Side-chain changes in a minibinder against the bacterial ribonuclease P protein component

The target, the protein component of bacterial ribonuclease P, had the sequence: MEQLDNRFPAERRLRKRRDFIKCKQMGRIIHTSHFLVFALKRDDEQVRLGVTVSRRVGGAVTRNRVKRLIREFFRTRQQQLPKGFDLSIIAKGHAGNIDLATVCSELEVLLRPEVYEKKRLKRSCSGKS

The starting design was a 71-residue minibinder: QLEGLSEEEQKDLALRLLFSIIEEFGLDIDKVSKDELQRALEKANLSESTLEFFRKRGMYYLEYFKDADYD

A model of the two together, with the target as the first chain:
């Protein structure tokens, strides 16, 4: 069963740098222990994934392994994800030894529609009042 | 003030502030130095408590993006 190669086609990827940046600037922020996720609502029903792995995670082999684990979660769960979002998933610096079970357990929060609701918290962060 | 927020809300605020400053001052999140970000923070007219909060949390988030691999 070699469908893995074709289960993450280019149209389901964030391809352009500006799309990554826009997602980070405007998207809903979702935290897990090892990941930071930005979710930006789209105008259509598509779900796209962008993966970012900081150099603090480790060397190139480690970073590529972490990227593969995140893509595997997306590939196996894409039918269950809420539709119409660009997802930018960033591995935090301590994610270098993470395994697939932990990736899937942590990122399953993304299957719940309520975490995509933009809300609360736009309290002033300035101290000038 | 910041102390009325949950831990997760504080992390959200720190990230939002980081990207707000990046956007406001036309910086490149992947390449901005800590010095450049610090200078932008000084121009953003933030309270001292907000600046200290950002130094603890927001500055560390910069390292998640600087020189990162994108896929």
């Amino acid at each position: 069963m070699e469908q893995l190669d074709n289960r993450f086609p280019a149209e389901r990827r964030l391809r352009k740098r500006r799309d990554f940046i826009k997602c980070k600037q405007m998207g809903r922020i979702i935290h897990t222990s090892h990941f930071l996720v930005f979710a930006l609502k789209r105008d259509d029903e598509q779900v796209r994934l962008g993966v970012t792995v900081s150099r603090r995670v480790g060397g190139a082999v480690t970073r590529n392994r972490v990227k593969r684990l995140i893509r595997e979660f997306f590939r196996t769960r894409q039918q269950q994800l809420p539709k119409g979002f660009d997802l930018s998933i960033i591995a935090k610096g301590h994610a270098g030894n993470i395994d697939l079970a932990t990736v899937c357990s942590e990122l399953e929060v993304l299957l719940r529609p309520e975490v995509y609701e933009k809300k609360r918290l736009k309290r002033s962060c300035s101290g000038k009042s | 003030q910041l102390e009325g927020l949950s831990e997760e809300e504080q992390k959200d605020l720190a990230l939002r502030l980081l990207f707000s400053i990046i956007e406001e001052f036309g910086l490149d999140i992947d390449k901005v130095s800590k010095d450049e970000l610090q200078r932008a923070l000084e121009k953003a007219n933030l309270s001292e408590s907000t600046l200290e909060f950002f130094r603890k949390r927001g500055m560390y988030y910069l390292e998640y993006f600087k020189d990162a691999d994108y896929d």

The site combined a largely nonpolar patch on the target's strands (Ile29, Leu36, Phe38, Ile90) with basic residues including Arg17, Arg63, Lys67 and Arg71. The binder's first and third helices covered the patch, while its acidic loop and tail reached the basic residues. All structures and binding outcomes were computational estimates, and none was measured.

1. Gly26Ala added a methyl group to a binder loop residue with no stable target contact. Under this change, predicted affinity barely moved, and the starting design was retained. Ala26 also made no lasting contact, suggesting that the interface was indifferent to the small addition.

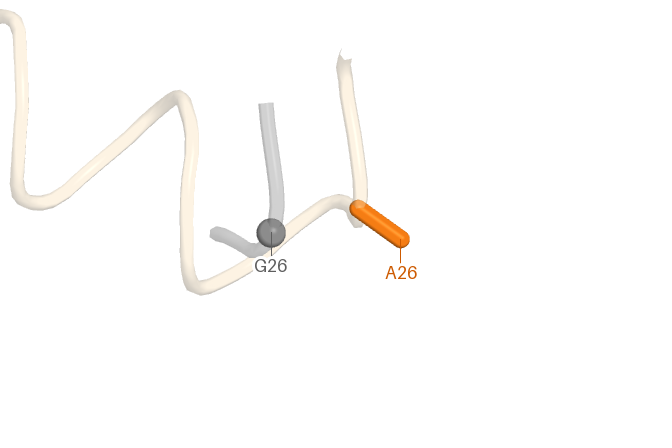
Gly26Ala, with no target residue near enough to draw; close-ups show the old side chain in gray, the new in orange and target residues in blue. Only one of the repeated predictions is pictured each time, with dashes for its possible hydrogen bonds; the description keeps to bonds found in a majority of the models.

2. Asp69Arg reversed a charge in the binder's tail, where the aspartate formed a salt bridge with target Arg63 and a backbone hydrogen bond with target Val53. The variant's modelled hold on the target was weaker, and it was set aside. No reliable pose emerged; a long cationic side chain was probably repelled by its basic neighbours.

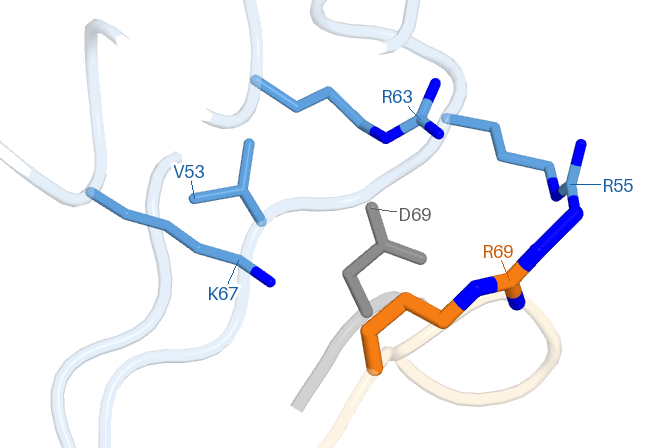
Asp69Arg beside target Val53, Arg55, Arg63 and Lys67.

3. Leu46Phe enlarged a binder loop residue that did not consistently touch the target. This candidate was expected to bind about as well as the best design so far, which stayed in place. The ring likewise found no partner, presumably because it lay outside the interface.

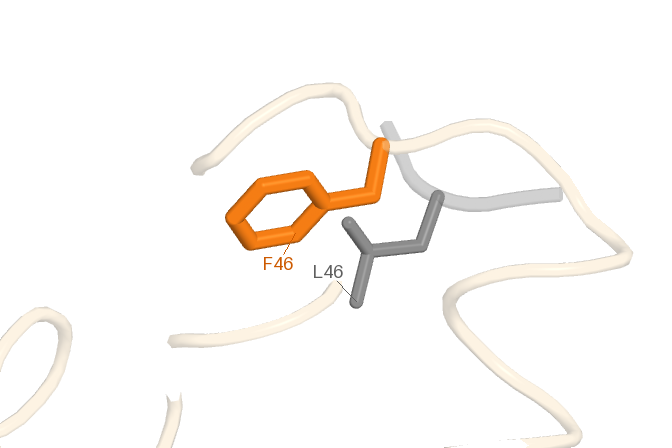
Leu46Phe, with no target residue close enough to show.

4. Leu15Glu/Glu23Met altered the binder's first helix, where Leu15 rested on target Ile29 and Leu36, and Glu23 on target Gln25. Set against the best design so far, the variant was a weaker predicted binder and was dropped. It could not be placed with confidence. Burying a carboxylate against nonpolar side chains was a plausible cost, although the two changes were not separated.

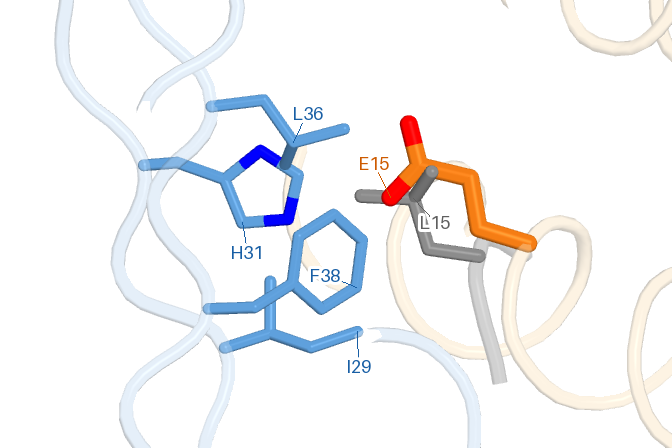
Leu15Glu with target Ile29, His31, Leu36 and Phe38.

5. Asp12Glu/Tyr70Lys replaced a binder aspartate that touched target Ile29 and hydrogen-bonded to target His31, and a tail tyrosine that lay against target Phe20. Computed affinity was neither appreciably gained nor lost, and the pair was not adopted. Glu12 kept the Ile29 contact without the hydrogen bond, while Lys70 only grazed target Val51 and Thr52. Neither lost interaction appeared essential in this design.

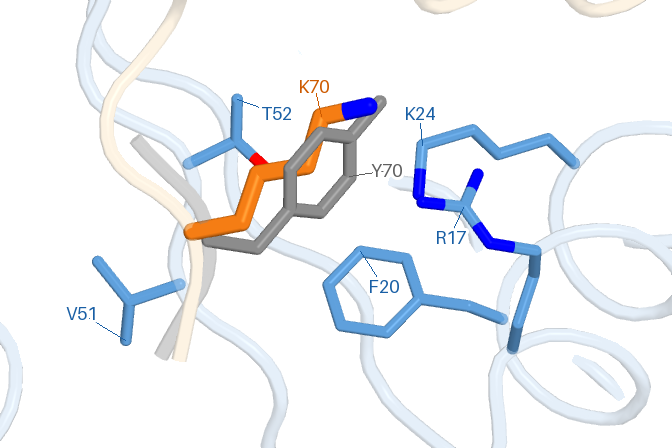
Tyr70Lys among target Arg17, Phe20, Lys24, Val51 and Thr52.

6. Asn45Trp/Asp69Glu enlarged a binder loop residue with no regular target contact and lengthened the aspartate paired with target Arg63. Under these changes, predicted affinity moved downward, and neither was kept. The complex had no dependable pose. Since glutamate preserved the charge, its extra length or the bulky tryptophan might have been responsible.

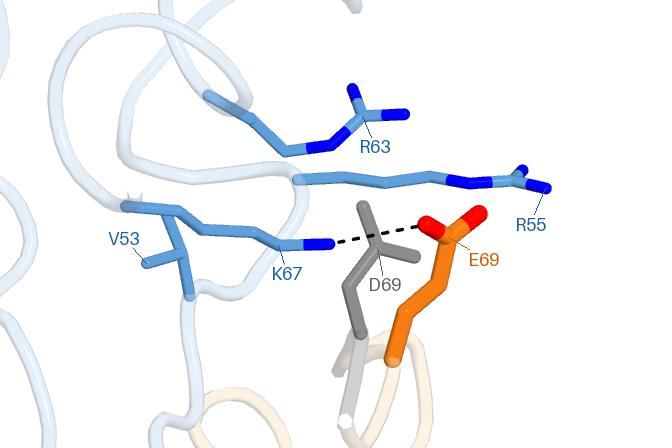
Asp69Glu near target Val53, Arg55, Arg63 and Lys67.

7. Lys11Met/Leu15Phe changed first-helix binder residues that contacted target His31 and the target's Ile29 and Leu36, respectively. The variant's modelled hold was weaker, so the starting design remained the best so far. Again the pose was uncertain. A rigid ring may have fitted the patch less well than leucine, but the loss of Lys11 could also have contributed.

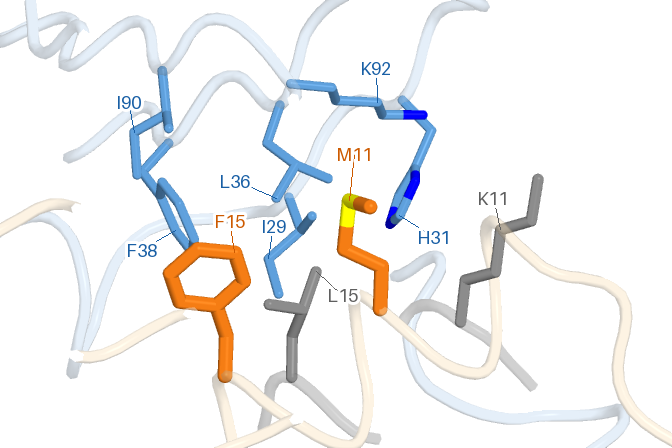
Leu15Phe and Lys11Met with target Ile29, His31, Leu36, Phe38, Ile90 and Lys92.

8. Met59Phe replaced a residue in the binder's third helix that had no stable target contact. This candidate was expected to bind more tightly and became the best design so far. Phe59 did not engage the target either, but binder Asp71 now packed against target Val51, Lys67 and Arg71, while binder Asp67 left target Arg55. The ring may have acted indirectly, adjusting the helix and the tail beyond it.

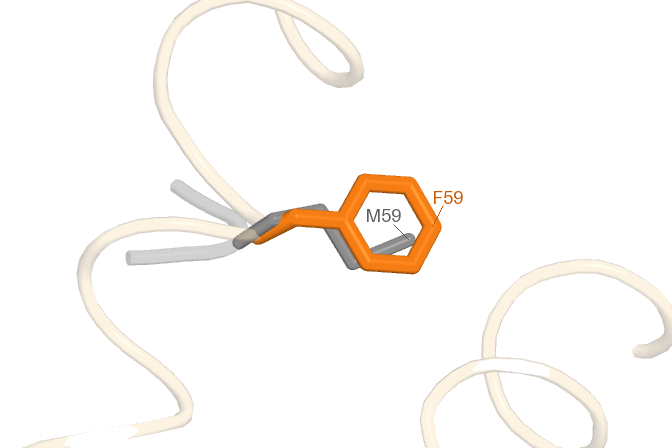
Met59Phe, with no target residue within drawing range.

9. Ile22Val shortened a first-helix binder residue that made no persistent target contact. Set against the Met59Phe design, the variant was a stronger predicted binder, and the change was carried forward. Val22 remained off the interface, and the contacts offered no explanation for the gain.

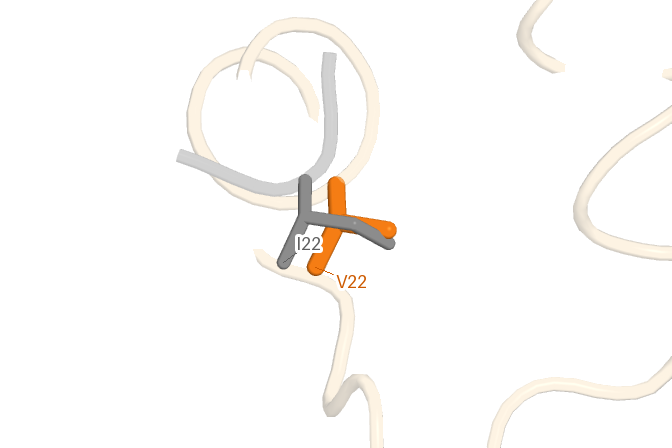
Ile22Val, with no target residue near enough to appear.

10. Asp69Ser removed the charge from a binder residue that now formed salt bridges with target Arg63 and Lys67, besides its backbone bond to target Val53. As a result, much predicted affinity was lost, and the change was rejected. Ser69 made only a hydrogen bond to Lys67, and binder Asp71 left target Val51. In this background, the carboxylate apparently helped to anchor the tail.

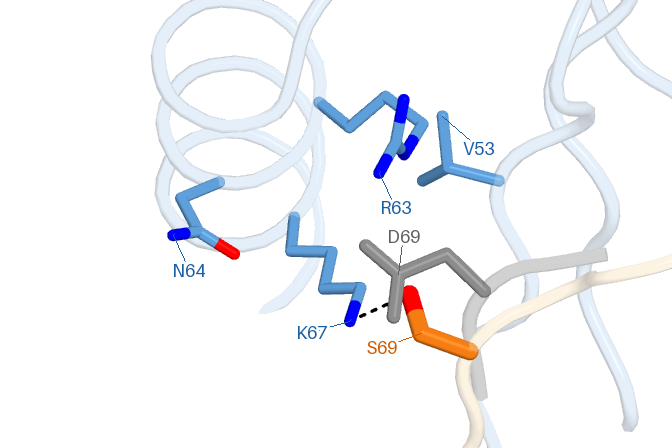
Asp69Ser beside target Val53, Arg63, Asn64 and Lys67.

11. Arg57Lys/Asp69Ser combined a conservative change at a noncontacting position in the binder's third helix with removal of the same salt-bridging aspartate. Predicted affinity moved sharply downward, and the pair was discarded. Lys57 stayed off the target, while Ser69 kept the backbone bond to target Val53 and touched target Lys67. That bond was seemingly insufficient to offset the missing charge.

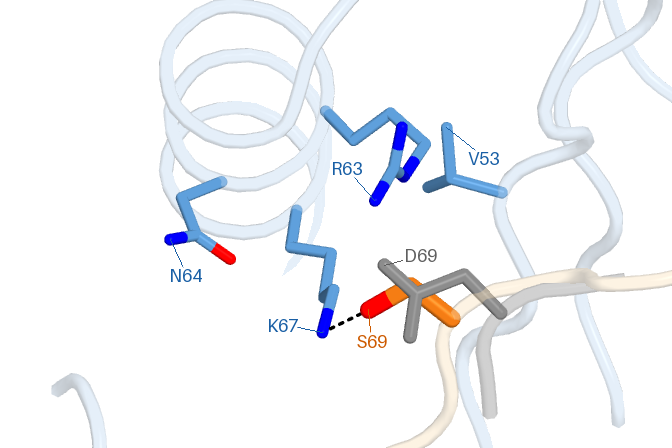
Asp69Ser in the Arg57Lys/Asp69Ser candidate, with target Val53, Arg63, Asn64 and Lys67.

12. Gly26Ala/Asp69Ser changed the binder's noncontacting loop glycine together with the aspartate bridging target Arg63 and Lys67. The variant's modelled hold was much weaker, and it was not retained. Ala26 found no partner. Ser69 hydrogen-bonded to target Val53 and Arg63, but binder Asp71 lost its backbone bond to target Val51, again suggesting a less secure tail.

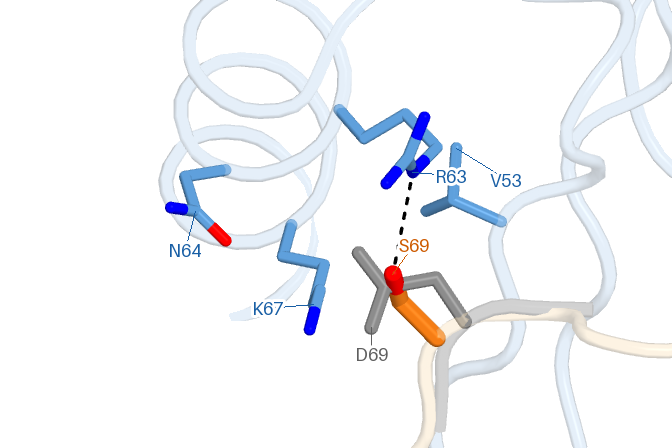
Asp69Ser in the Gly26Ala/Asp69Ser candidate, with target Val53, Arg63, Asn64 and Lys67.

13. Leu51Lys/Asp69Ser put a charge on a third-helix binder position without steady target contact and removed the one facing target Arg63 and Lys67. This candidate was expected to bind far less tightly than the best design so far and was set aside. No credible pose was obtained. Asp69Ser alone had caused a large drop, so the part played by Lys51 remained unclear.

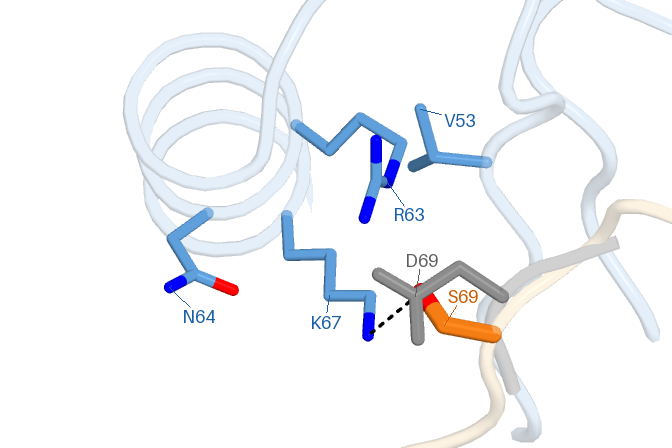
Asp69Ser in the Leu51Lys/Asp69Ser candidate, with target Val53, Arg63, Asn64 and Lys67.

14. Asp69Glu, now on its own, lengthened the binder side chain that bridged target Arg63 and Lys67. The variant was a much weaker predicted binder than the best design so far and was dropped. Glu69 preserved the salt bridges and the backbone bond to target Val53, but no longer packed against the basic side chains, and binder Asp71 lost its packing on target Val51 and Lys67. Charge alone was therefore insufficient; the extra methylene probably disturbed the tail's fit.

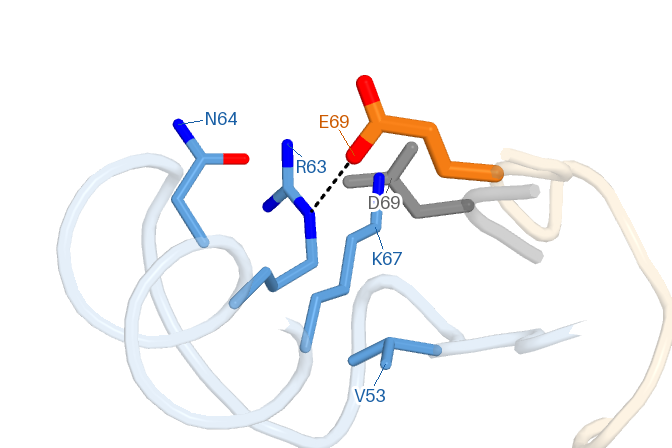
Asp69Glu beside target Val53, Arg63, Asn64 and Lys67.

15. Asp30Lys/Asp69Ser replaced a binder loop aspartate paired with target Arg17 and the tail aspartate paired with target Arg63 and Lys67. As a result, predicted affinity was gained, and both changes were carried forward. Lys30 made no stable contact, and binder Asp28 also lost its salt bridge to Arg17. Ser69 hydrogen-bonded to target Val53 and Arg63 and packed against Arg63 and Lys67, while binder Glu8, Leu15 and Arg16 gained contacts with target His31, Phe38 and Gln25, respectively. Because Asp69Ser alone had fared so poorly, Lys30 made the difference in this setting, perhaps by releasing the loop from Arg17 and letting the binder resettle. It was never tested with Asp69.

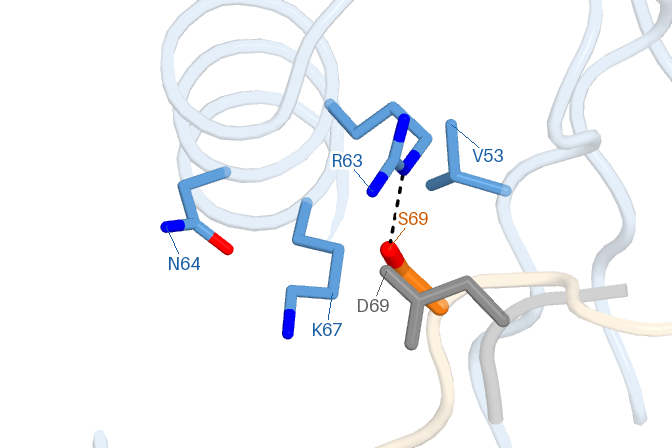
Asp69Ser in the Asp30Lys/Asp69Ser candidate, with target Val53, Arg63, Asn64 and Lys67.

16. Gly26Ala/Leu51Lys changed the binder's loop glycine, which now brushed target Arg17, and a third-helix leucine without lasting target contact. Under these changes, predicted affinity moved upward, and both were kept. Neither new residue engaged the target, although binder Ala68 gained a contact with target Ser54. The benefit was presumably indirect and could not be assigned to either change.

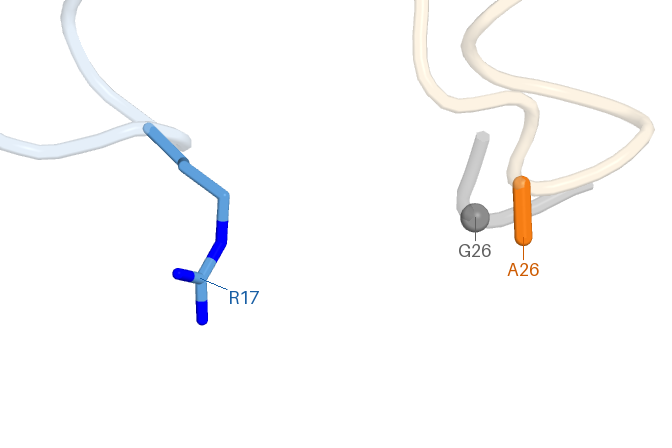
Gly26Ala near target Arg17.

This last candidate, Ile22Val/Gly26Ala/Asp30Lys/Leu51Lys/Met59Phe/Asp69Ser, was the best overall, with a confidently modelled interface and far stronger predicted binding than the starting design: QLEGLSEEEQKDLALRLLFSIVEEFALDIKKVSKDELQRALEKANLSESTKEFFRKRGFYYLEYFKDASYD

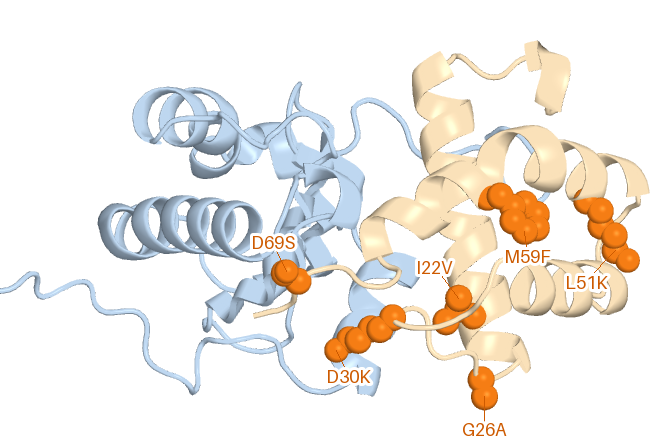
The final complex, with the target in pale blue, the binder in pale orange and side chains differing from the start as orange spheres.

The predictions favored a binder that covered the target's nonpolar patch with Leu15, against Ile29, Leu36 and Phe38, and with aromatic residues at 64 and 65, against Ile90. Around this core, binder Asp12 hydrogen-bonded to target His31, binder Arg16 to the target backbone at Lys24, Gln25 and Gly27, and binder Phe19 lay on target Ile21 and Lys24. Binder Glu63 and Asp71 paired with target Arg56 and Arg71, while binder residues 69 and 71 made backbone bonds to the target's strand at Val53 and Val51. Of these positions, only 12, 15 and 69 were varied.

At binder position 69, the predictions favored a short polar side chain: aspartate, or serine when accompanied by Lys30. They disfavored arginine and glutamate there and, on the weaker evidence of paired changes, a charge or a ring at position 15. The salt bridges to target Arg17 appeared dispensable, and positions outside the interface also mattered, with phenylalanine preferred at 59 and valine at 22.